A binder at this site has to accommodate mixed chemistry: hydrophobic side chains on the target's helices and strands lie among acidic and basic residues and exposed backbone. The target was a zinc finger CHC2-type domain-containing protein from Eubacteriales, and the binder was a nanobody. All structures and outcomes here were computed rather than measured.

Target sequence: MKVINAAVIDKIKEFNNIEDVIGENIKLEKKGASYTGLCPFHKEKTPSFHVNSKDGYYKCFGCGEAGDVITFIEKYKNYSFQEAVEYLADRANITLQEASVKKKLKMIS

Starting nanobody: QVQLVESGGGLVQAGDSLRLSCAASGRTDRIYTMAWFRQAPGKEREFVAAISWIFGSTYYADSVRGRFTISKDNAKNTVNLRMNSLKSEDTAIYYCAASLYLRGGGEIEEEQVSYWGQGTQVTVSS

The two are predicted to dock like this:
Amino acid sequence: MKVINAAVIDKIKEFNNIEDVIGENIKLEKKGASYTGLCPFHKEKTPSFHVNSKDGYYKCFGCGEAGDVITFIEKYKNYSFQEAVEYLADRANITLQEASVKKKLKMIS
Amino acid sequence: QVQLVESGGGLVQAGDSLRLSCAASGRTDRIYTMAWFRQAPGKEREFVAAISWIFGSTYYADSVRGRFTISKDNAKNTVNLRMNSLKSEDTAIYYCAASLYLRGGGEIEEEQVSYWGQGTQVTVSS
Repeated sequence: MKVINAAVIDKIKEFNNIEDVIGENIKLEKKGASYTGLCPFHKEKTPSFHVNSKDGYYKCFGCGEAGDVITFIEKYKNYSFQEAVEYLADRANITLQEASVKKKLKMIS
Repeated sequence: QVQLVESGGGLVQAGDSLRLSCAASGRTDRIYTMAWFRQAPGKEREFVAAISWIFGSTYYADSVRGRFTISKDNAKNTVNLRMNSLKSEDTAIYYCAASLYLRGGGEIEEEQVSYWGQGTQVTVSS
């Protein structure tokens, strides 16, 4: 079990720009200060999926799906929170520390 | 990196109203969700209410829905909990919480809380 605390989350988001992460997975077009594209979470023909790079979130105005870069990976890849954080850490070359044996036993029980 | 300071707790009578405030300071630009939790003596800490910092949407535990209102003041980096029609079972230490984790809606789990305040006591007498 990897240690996921506030400092880790902060670093994950700092070194994984949401527009870059999402843009590696779906087609985005820059529209002024944001990016738009077709939503990957529901079927549509008109782009309603918006990415706000300044504030680090996405929102689909068609289906209401919204979240940060970690949420995107969870939903898009069907990952758990732990798996999504580990994926983004690996993508950004961030080393996560293993929980100690004593902490691992508490987490399991 | 983030400090949360609650205020507004106290002793009130059942049926009264009370307003809690939580001031956030430090590196607050990465906070996406603010919430209130509470812990009564001998019980586990439980979710009370949350507000999305970006979307403004609110979420409430069933036990407080319709009685409590969470709101935010972006200019002061403050979140408030207005508690109406207080009951003795609302007696607890109320904790302000902040999360760097954002999803489209719902309650915040304790595991998703990044920062906790010290708590403020609310006591409701009959």

Numbering is sequential along each chain, not by an antibody scheme. Each design was made from, and compared with, the best so far, called the template.

## Arg30 to Lys, Tyr32 to Asp

In simulations, the CDR1 variant with Arg30 to Lys and Tyr32 to Asp bound about as favorably as the template, which was kept. Lys30 preserved the salt bridge to target Asp10. Tyr32 had rested against target Lys13 and hydrogen-bonded to the target's Asp55 backbone. Asp32 instead formed a salt bridge with Lys13, a gain perhaps offset by repulsion from target Asp68.

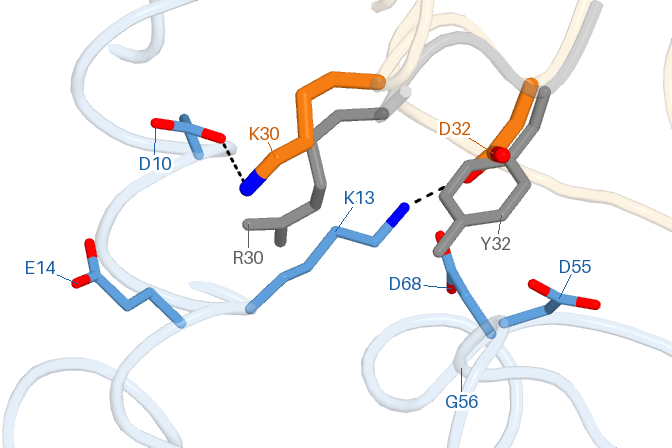
Arg30 to Lys and Tyr32 to Asp, with old side chains gray, new ones orange, and target residues, including Asp10, Lys13 and Asp68, blue. In every panel, a dashed line is a polar contact in that particular model; the text counts only contacts that most of the models share.

## Leu100 to Met, Tyr101 to Asp

After Leu100 to Met and Tyr101 to Asp in CDR3, the nanobody was predicted to bind more loosely. Leu100 had contacted target Ala6 and Ile9, while Tyr101 lay against target Ile70, Glu74 and Phe81. No reliable pose emerged, so lost hydrophobic contact is only a plausible explanation.

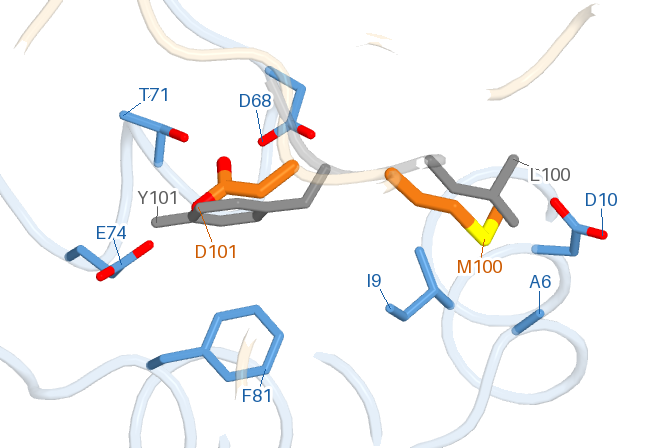
Leu100 to Met and Tyr101 to Asp, near target Ala6, Ile9, Glu74 and Phe81.

## Ile108 to Leu

The Ile108 to Leu variant was predicted to be a stronger binder and became the template. Neither side chain at this CDR3 position touched the target consistently, and binder Tyr32 lost its hydrogen bond, so the contacts did not explain the gain.

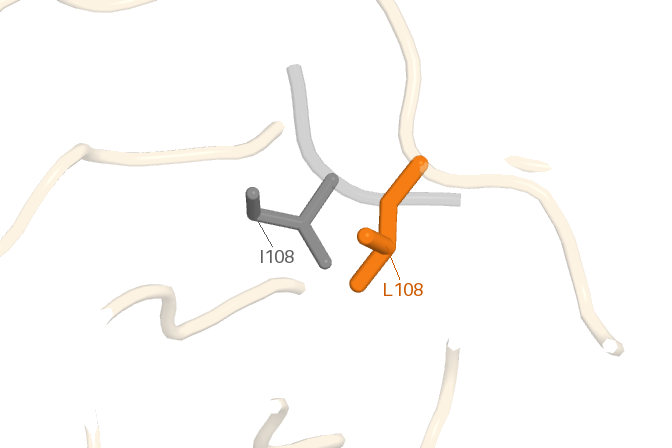
Ile108 to Leu, with no target residue close enough to draw.

## Leu100 to Glu

Per the model, binding after Leu100 to Glu moved downward. The pose was uncertain, but a carboxylate probably suited the nonpolar target residues Ala6 and Ile9 poorly.

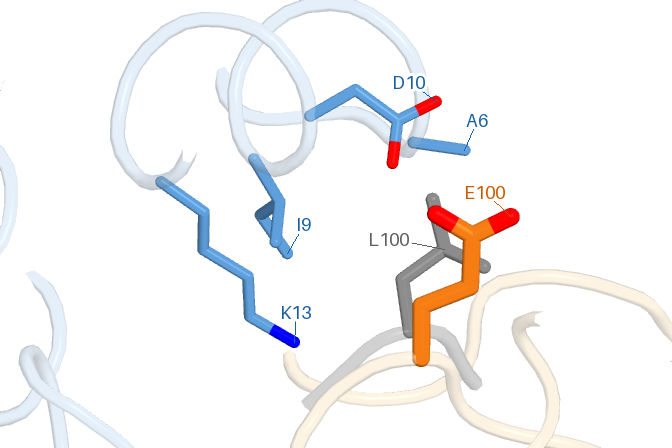
Leu100 to Glu, near target Ala6, Ile9, Asp10 and Lys13.

## Leu102 to Ala

In the simulated complex, the Leu102 to Ala variant bound about as favorably as the template and was not retained. This CDR3 residue lost contact with target Tyr57 and Gly67 but kept its backbone hydrogen bonds to target Asp68 and Thr71. Binder Phe55 now reached Gly67, possibly compensating.

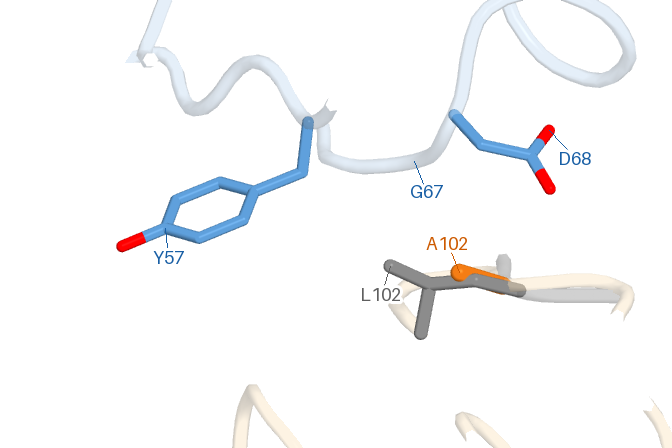
Leu102 to Ala, near target Tyr57, Gly67 and Asp68.

## Tyr32 to Trp, Leu102 to Phe

With Tyr32 to Trp and Leu102 to Phe, the nanobody was expected to bind more loosely. Tyr32 had only grazed target Lys13 and Asp55, whereas Leu102 fitted against target Tyr57, Gly67 and Asp68. Either larger ring may have crowded the interface, though the design could not be placed reliably.

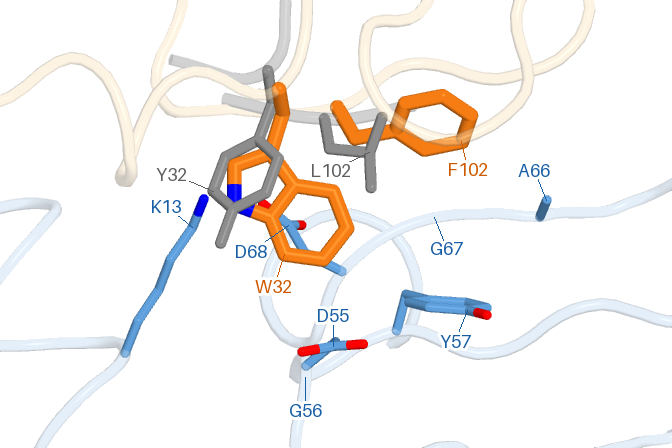
Tyr32 to Trp and Leu102 to Phe, near target Lys13, Asp55, Tyr57 and Asp68.

## Leu100 to Asp

Set against the template, the Leu100 to Asp variant was a far weaker predicted binder. Its position was unresolved. Like glutamate, aspartate would replace hydrophobic contact with a negative charge near target Asp10, a likely source of repulsion.

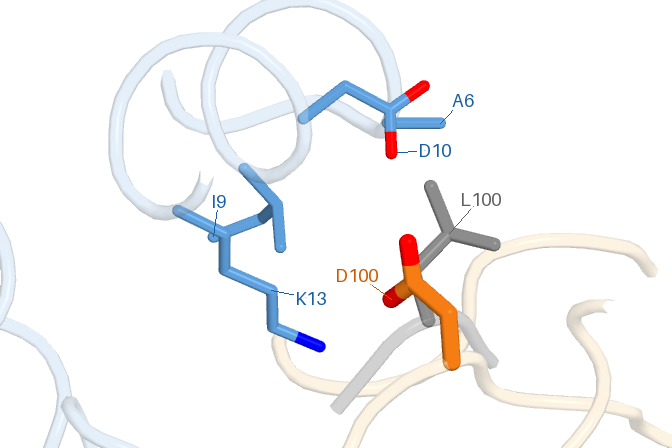
Leu100 to Asp, near target Ala6, Ile9, Asp10 and Lys13.

## Tyr115 to Ser

Modelled binding after Tyr115 to Ser declined. This CDR3 ring had leaned on target Ala6, which serine was probably too short to cover, although no dependable structure confirmed this.

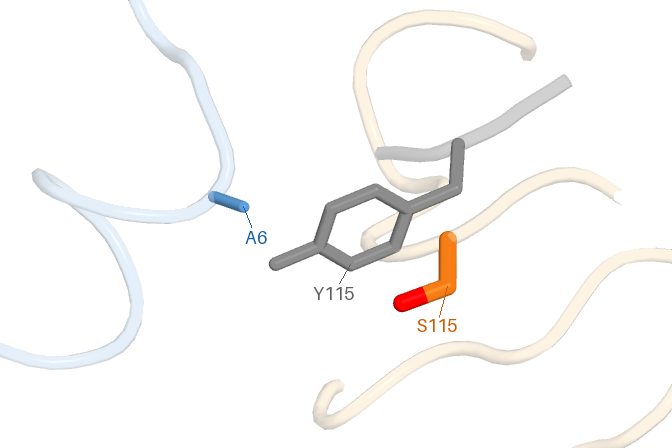
Tyr115 to Ser, near target Ala6.

## Arg30 to Asn, Phe55 to Arg

In simulations, the design with Arg30 to Asn and Phe55 to Arg bound far less favorably than the template. Neutral asparagine could not keep the salt bridge to target Asp10. In CDR2, Phe55 had covered target Tyr57, Lys59 and Ala66, where arginine might be repelled by the lysine. The pose was uncertain, and either mutation could have been responsible.

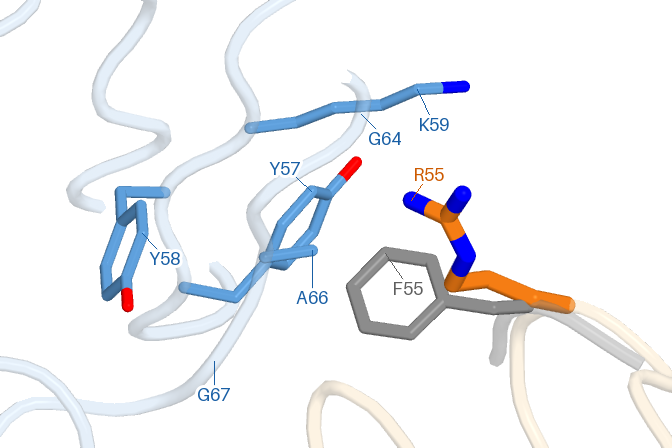
Phe55 to Arg, near target Tyr57, Lys59 and Ala66.

## Arg30 to Lys, Tyr101 to Ile

After Arg30 to Lys and Tyr101 to Ile, the nanobody was predicted to bind much more tightly, and both mutations entered the template. Lys30 still paired with target Asp10. Ile101 kept contact with target Phe81 and reached Ile9, giving up tyrosine's contact with Ile70 and hydrogen bond to Glu74. Target Glu74 instead formed a salt bridge with binder Arg103. This arrangement may have better served both the nonpolar patch and the acid, but neither mutation was tested alone.

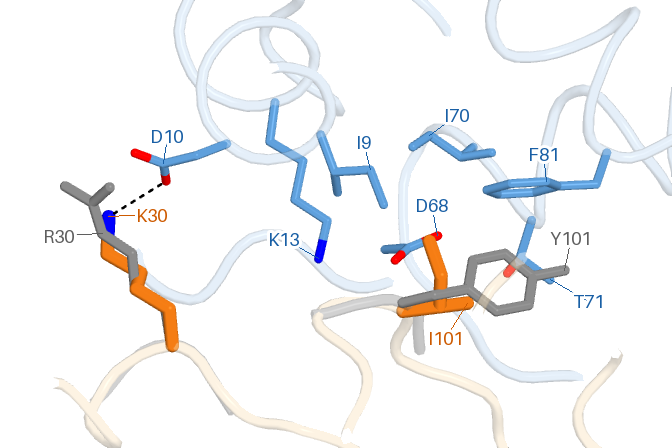
Arg30 to Lys and Tyr101 to Ile, near target Ile9, Asp10 and Phe81.

## Leu102 to Ala alongside Ile101

On this template, the Leu102 to Ala variant was computed to be a roughly equivalent binder, and leucine stayed. The backbone hydrogen bonds again survived, while binder Phe55 reached target Gly67 and binder Ile101 reached target Ile70. The main chain appeared to matter more here than the leucine side chain.

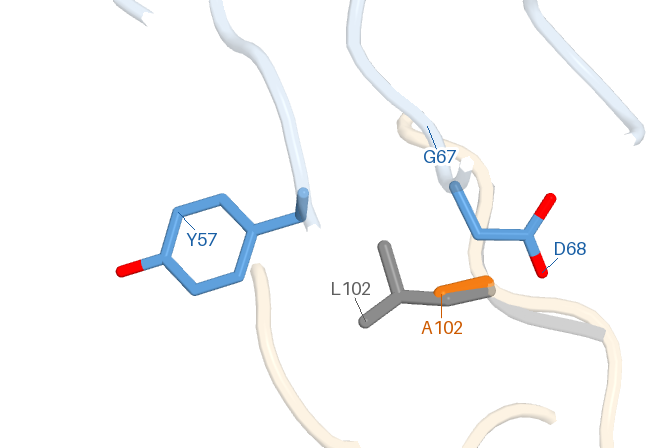
Leu102 to Ala, beside target Tyr57, Gly67 and Asp68.

## Gly104 to Ala

Per the model, binding after Gly104 to Ala moved upward, and the mutation was carried forward. This CDR3 residue kept its main-chain hydrogen bond with target Ala66 and now also nestled against it. The added methyl group apparently outweighed two losses: binder Ile54's contact with target Tyr57, and binder Leu102's hydrogen bond to target Thr71.

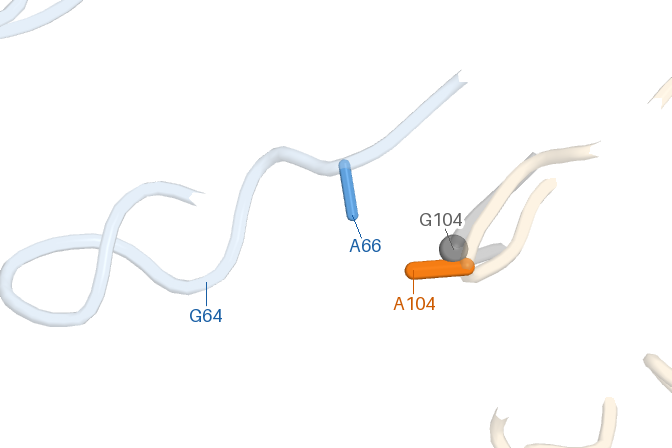
Gly104 to Ala, near target Gly64 and Ala66.

## Lys30 to Gly, Phe55 to Leu

The simulated design with Lys30 to Gly and Phe55 to Leu bound far less favorably than the template. Gly30 lost the salt bridge to target Asp10, whereas Leu55 still touched target Tyr57 and Ala66. Contacts gained elsewhere did not compensate. The missing charge pair was a likely cause, though losing the ring may also have mattered.

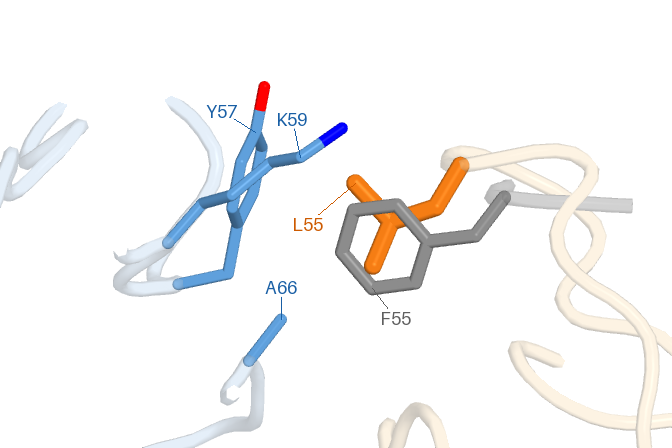
Phe55 to Leu, near target Tyr57, Lys59 and Ala66.

## Tyr32 to Arg, Met34 to Ser

After Tyr32 to Arg and Met34 to Ser in CDR1, the nanobody was expected to bind tighter and became the template. Arg32, like tyrosine, only brushed target Lys13, and position 34 made no lasting target contact before or after. The effect may have been indirect: binder Ile54 regained target Tyr57, binder Leu102 recovered its bond to target Thr71, and binder Leu100 reached target Asp10. The mutations' contributions could not be separated.

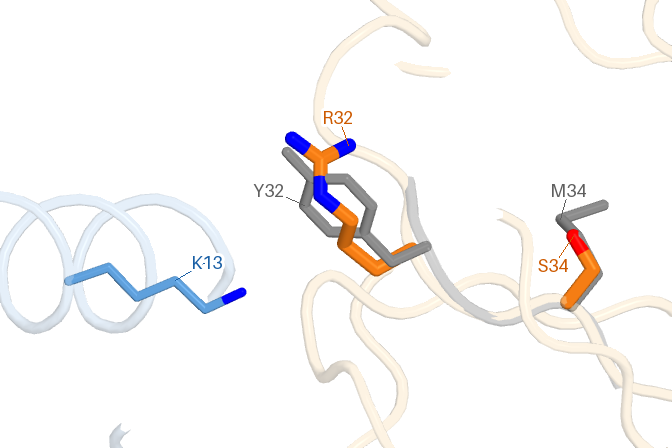
Tyr32 to Arg and Met34 to Ser, with target Lys13.

## Leu100 to Val

The Leu100 to Val variant was a weaker predicted binder than the template. Valine still contacted target Ala6 and Ile9 and kept the backbone hydrogen bond to Lys13, but no longer reached Asp10. Binder Lys30 also lost its salt bridge, and binder Ser114 its contact with target Ala6. Side-chain length seemed to matter alongside hydrophobicity.

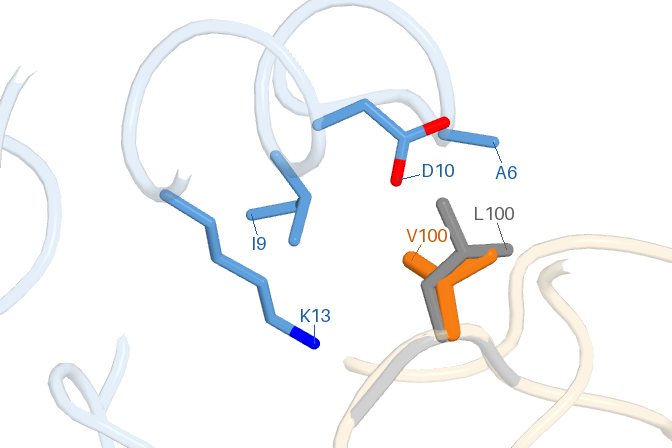
Leu100 to Val, near target Ala6, Ile9, Asp10 and Lys13.

## Glu107 to Pro

Computed binding after Glu107 to Pro moved neither up nor down appreciably, and the template stood. Neither residue at this CDR3 position engaged the target steadily, which may explain the tolerance.

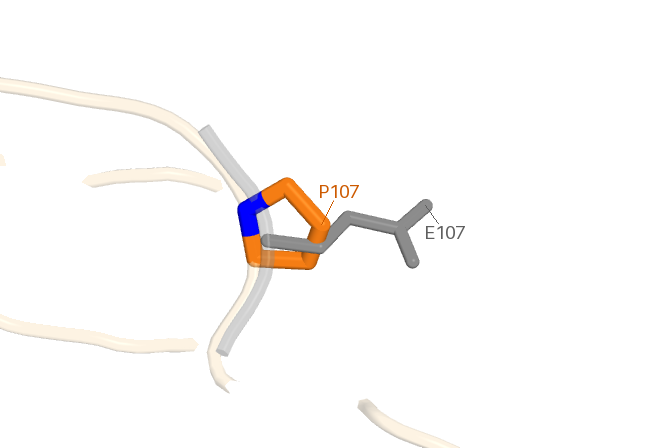
Glu107 to Pro, with no target residue near enough to show.

## Phe55 to Gly

In simulations, the Phe55 to Gly variant bound far less favorably than the template. Without a side chain, position 55 lost its hold on target Tyr57, Lys59 and Ala66. This single mutation suggested that covering those strand residues was a major part of the interface.

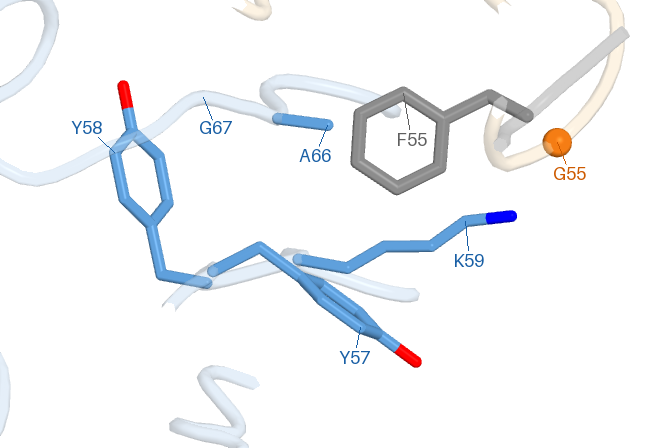
Phe55 to Gly, near target Tyr57, Lys59 and Ala66.

## What the predictions favored

The best design combined Arg30 to Lys, Tyr32 to Arg, Met34 to Ser, Tyr101 to Ile, Gly104 to Ala and Ile108 to Leu. It was predicted to bind far more favorably than the starting nanobody, with a confidently modelled interface.

Final sequence: QVQLVESGGGLVQAGDSLRLSCAASGRTDKIRTSAWFRQAPGKEREFVAAISWIFGSTYYADSVRGRFTISKDNAKNTVNLRMNSLKSEDTAIYYCAASLILRAGGELEEEQVSYWGQGTQVTVSS

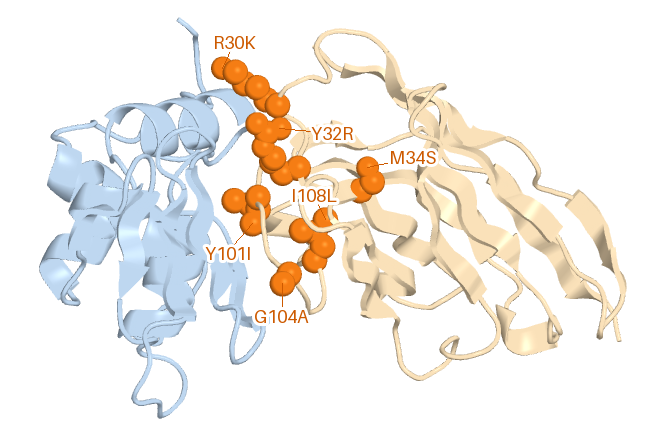
The final complex, with the target pale blue, the binder pale orange and mutated side chains as orange spheres.

On the target's helices, the predictions favored aliphatic side chains: binder Leu100 against Ala6 and Ile9, and binder Ile101 against Ile9 and Phe81, supported by the ring of binder Tyr115 on Ala6. Positive charges at binder positions 30 and 103 paired with target Asp10 and Glu74.

On the target's strands and loop, they favored a large hydrophobic residue, binder Phe55, over Tyr57, and a small one, binder Ala104, against Ala66. Binder position 102 bonded through its backbone to target Asp68 and Thr71, and accepted leucine or alanine. Binder Leu108 and the Arg32 and Ser34 pair were also favored despite little or no direct contact.

The predictions argued against acids or the shorter valine at binder position 100, and against stripping the rings from 55 or 115. Paired mutations also cautioned, less conclusively, against removing the charge at 30, arginine at 55, aspartate at 101, and bulkier aromatics at 32 and 102.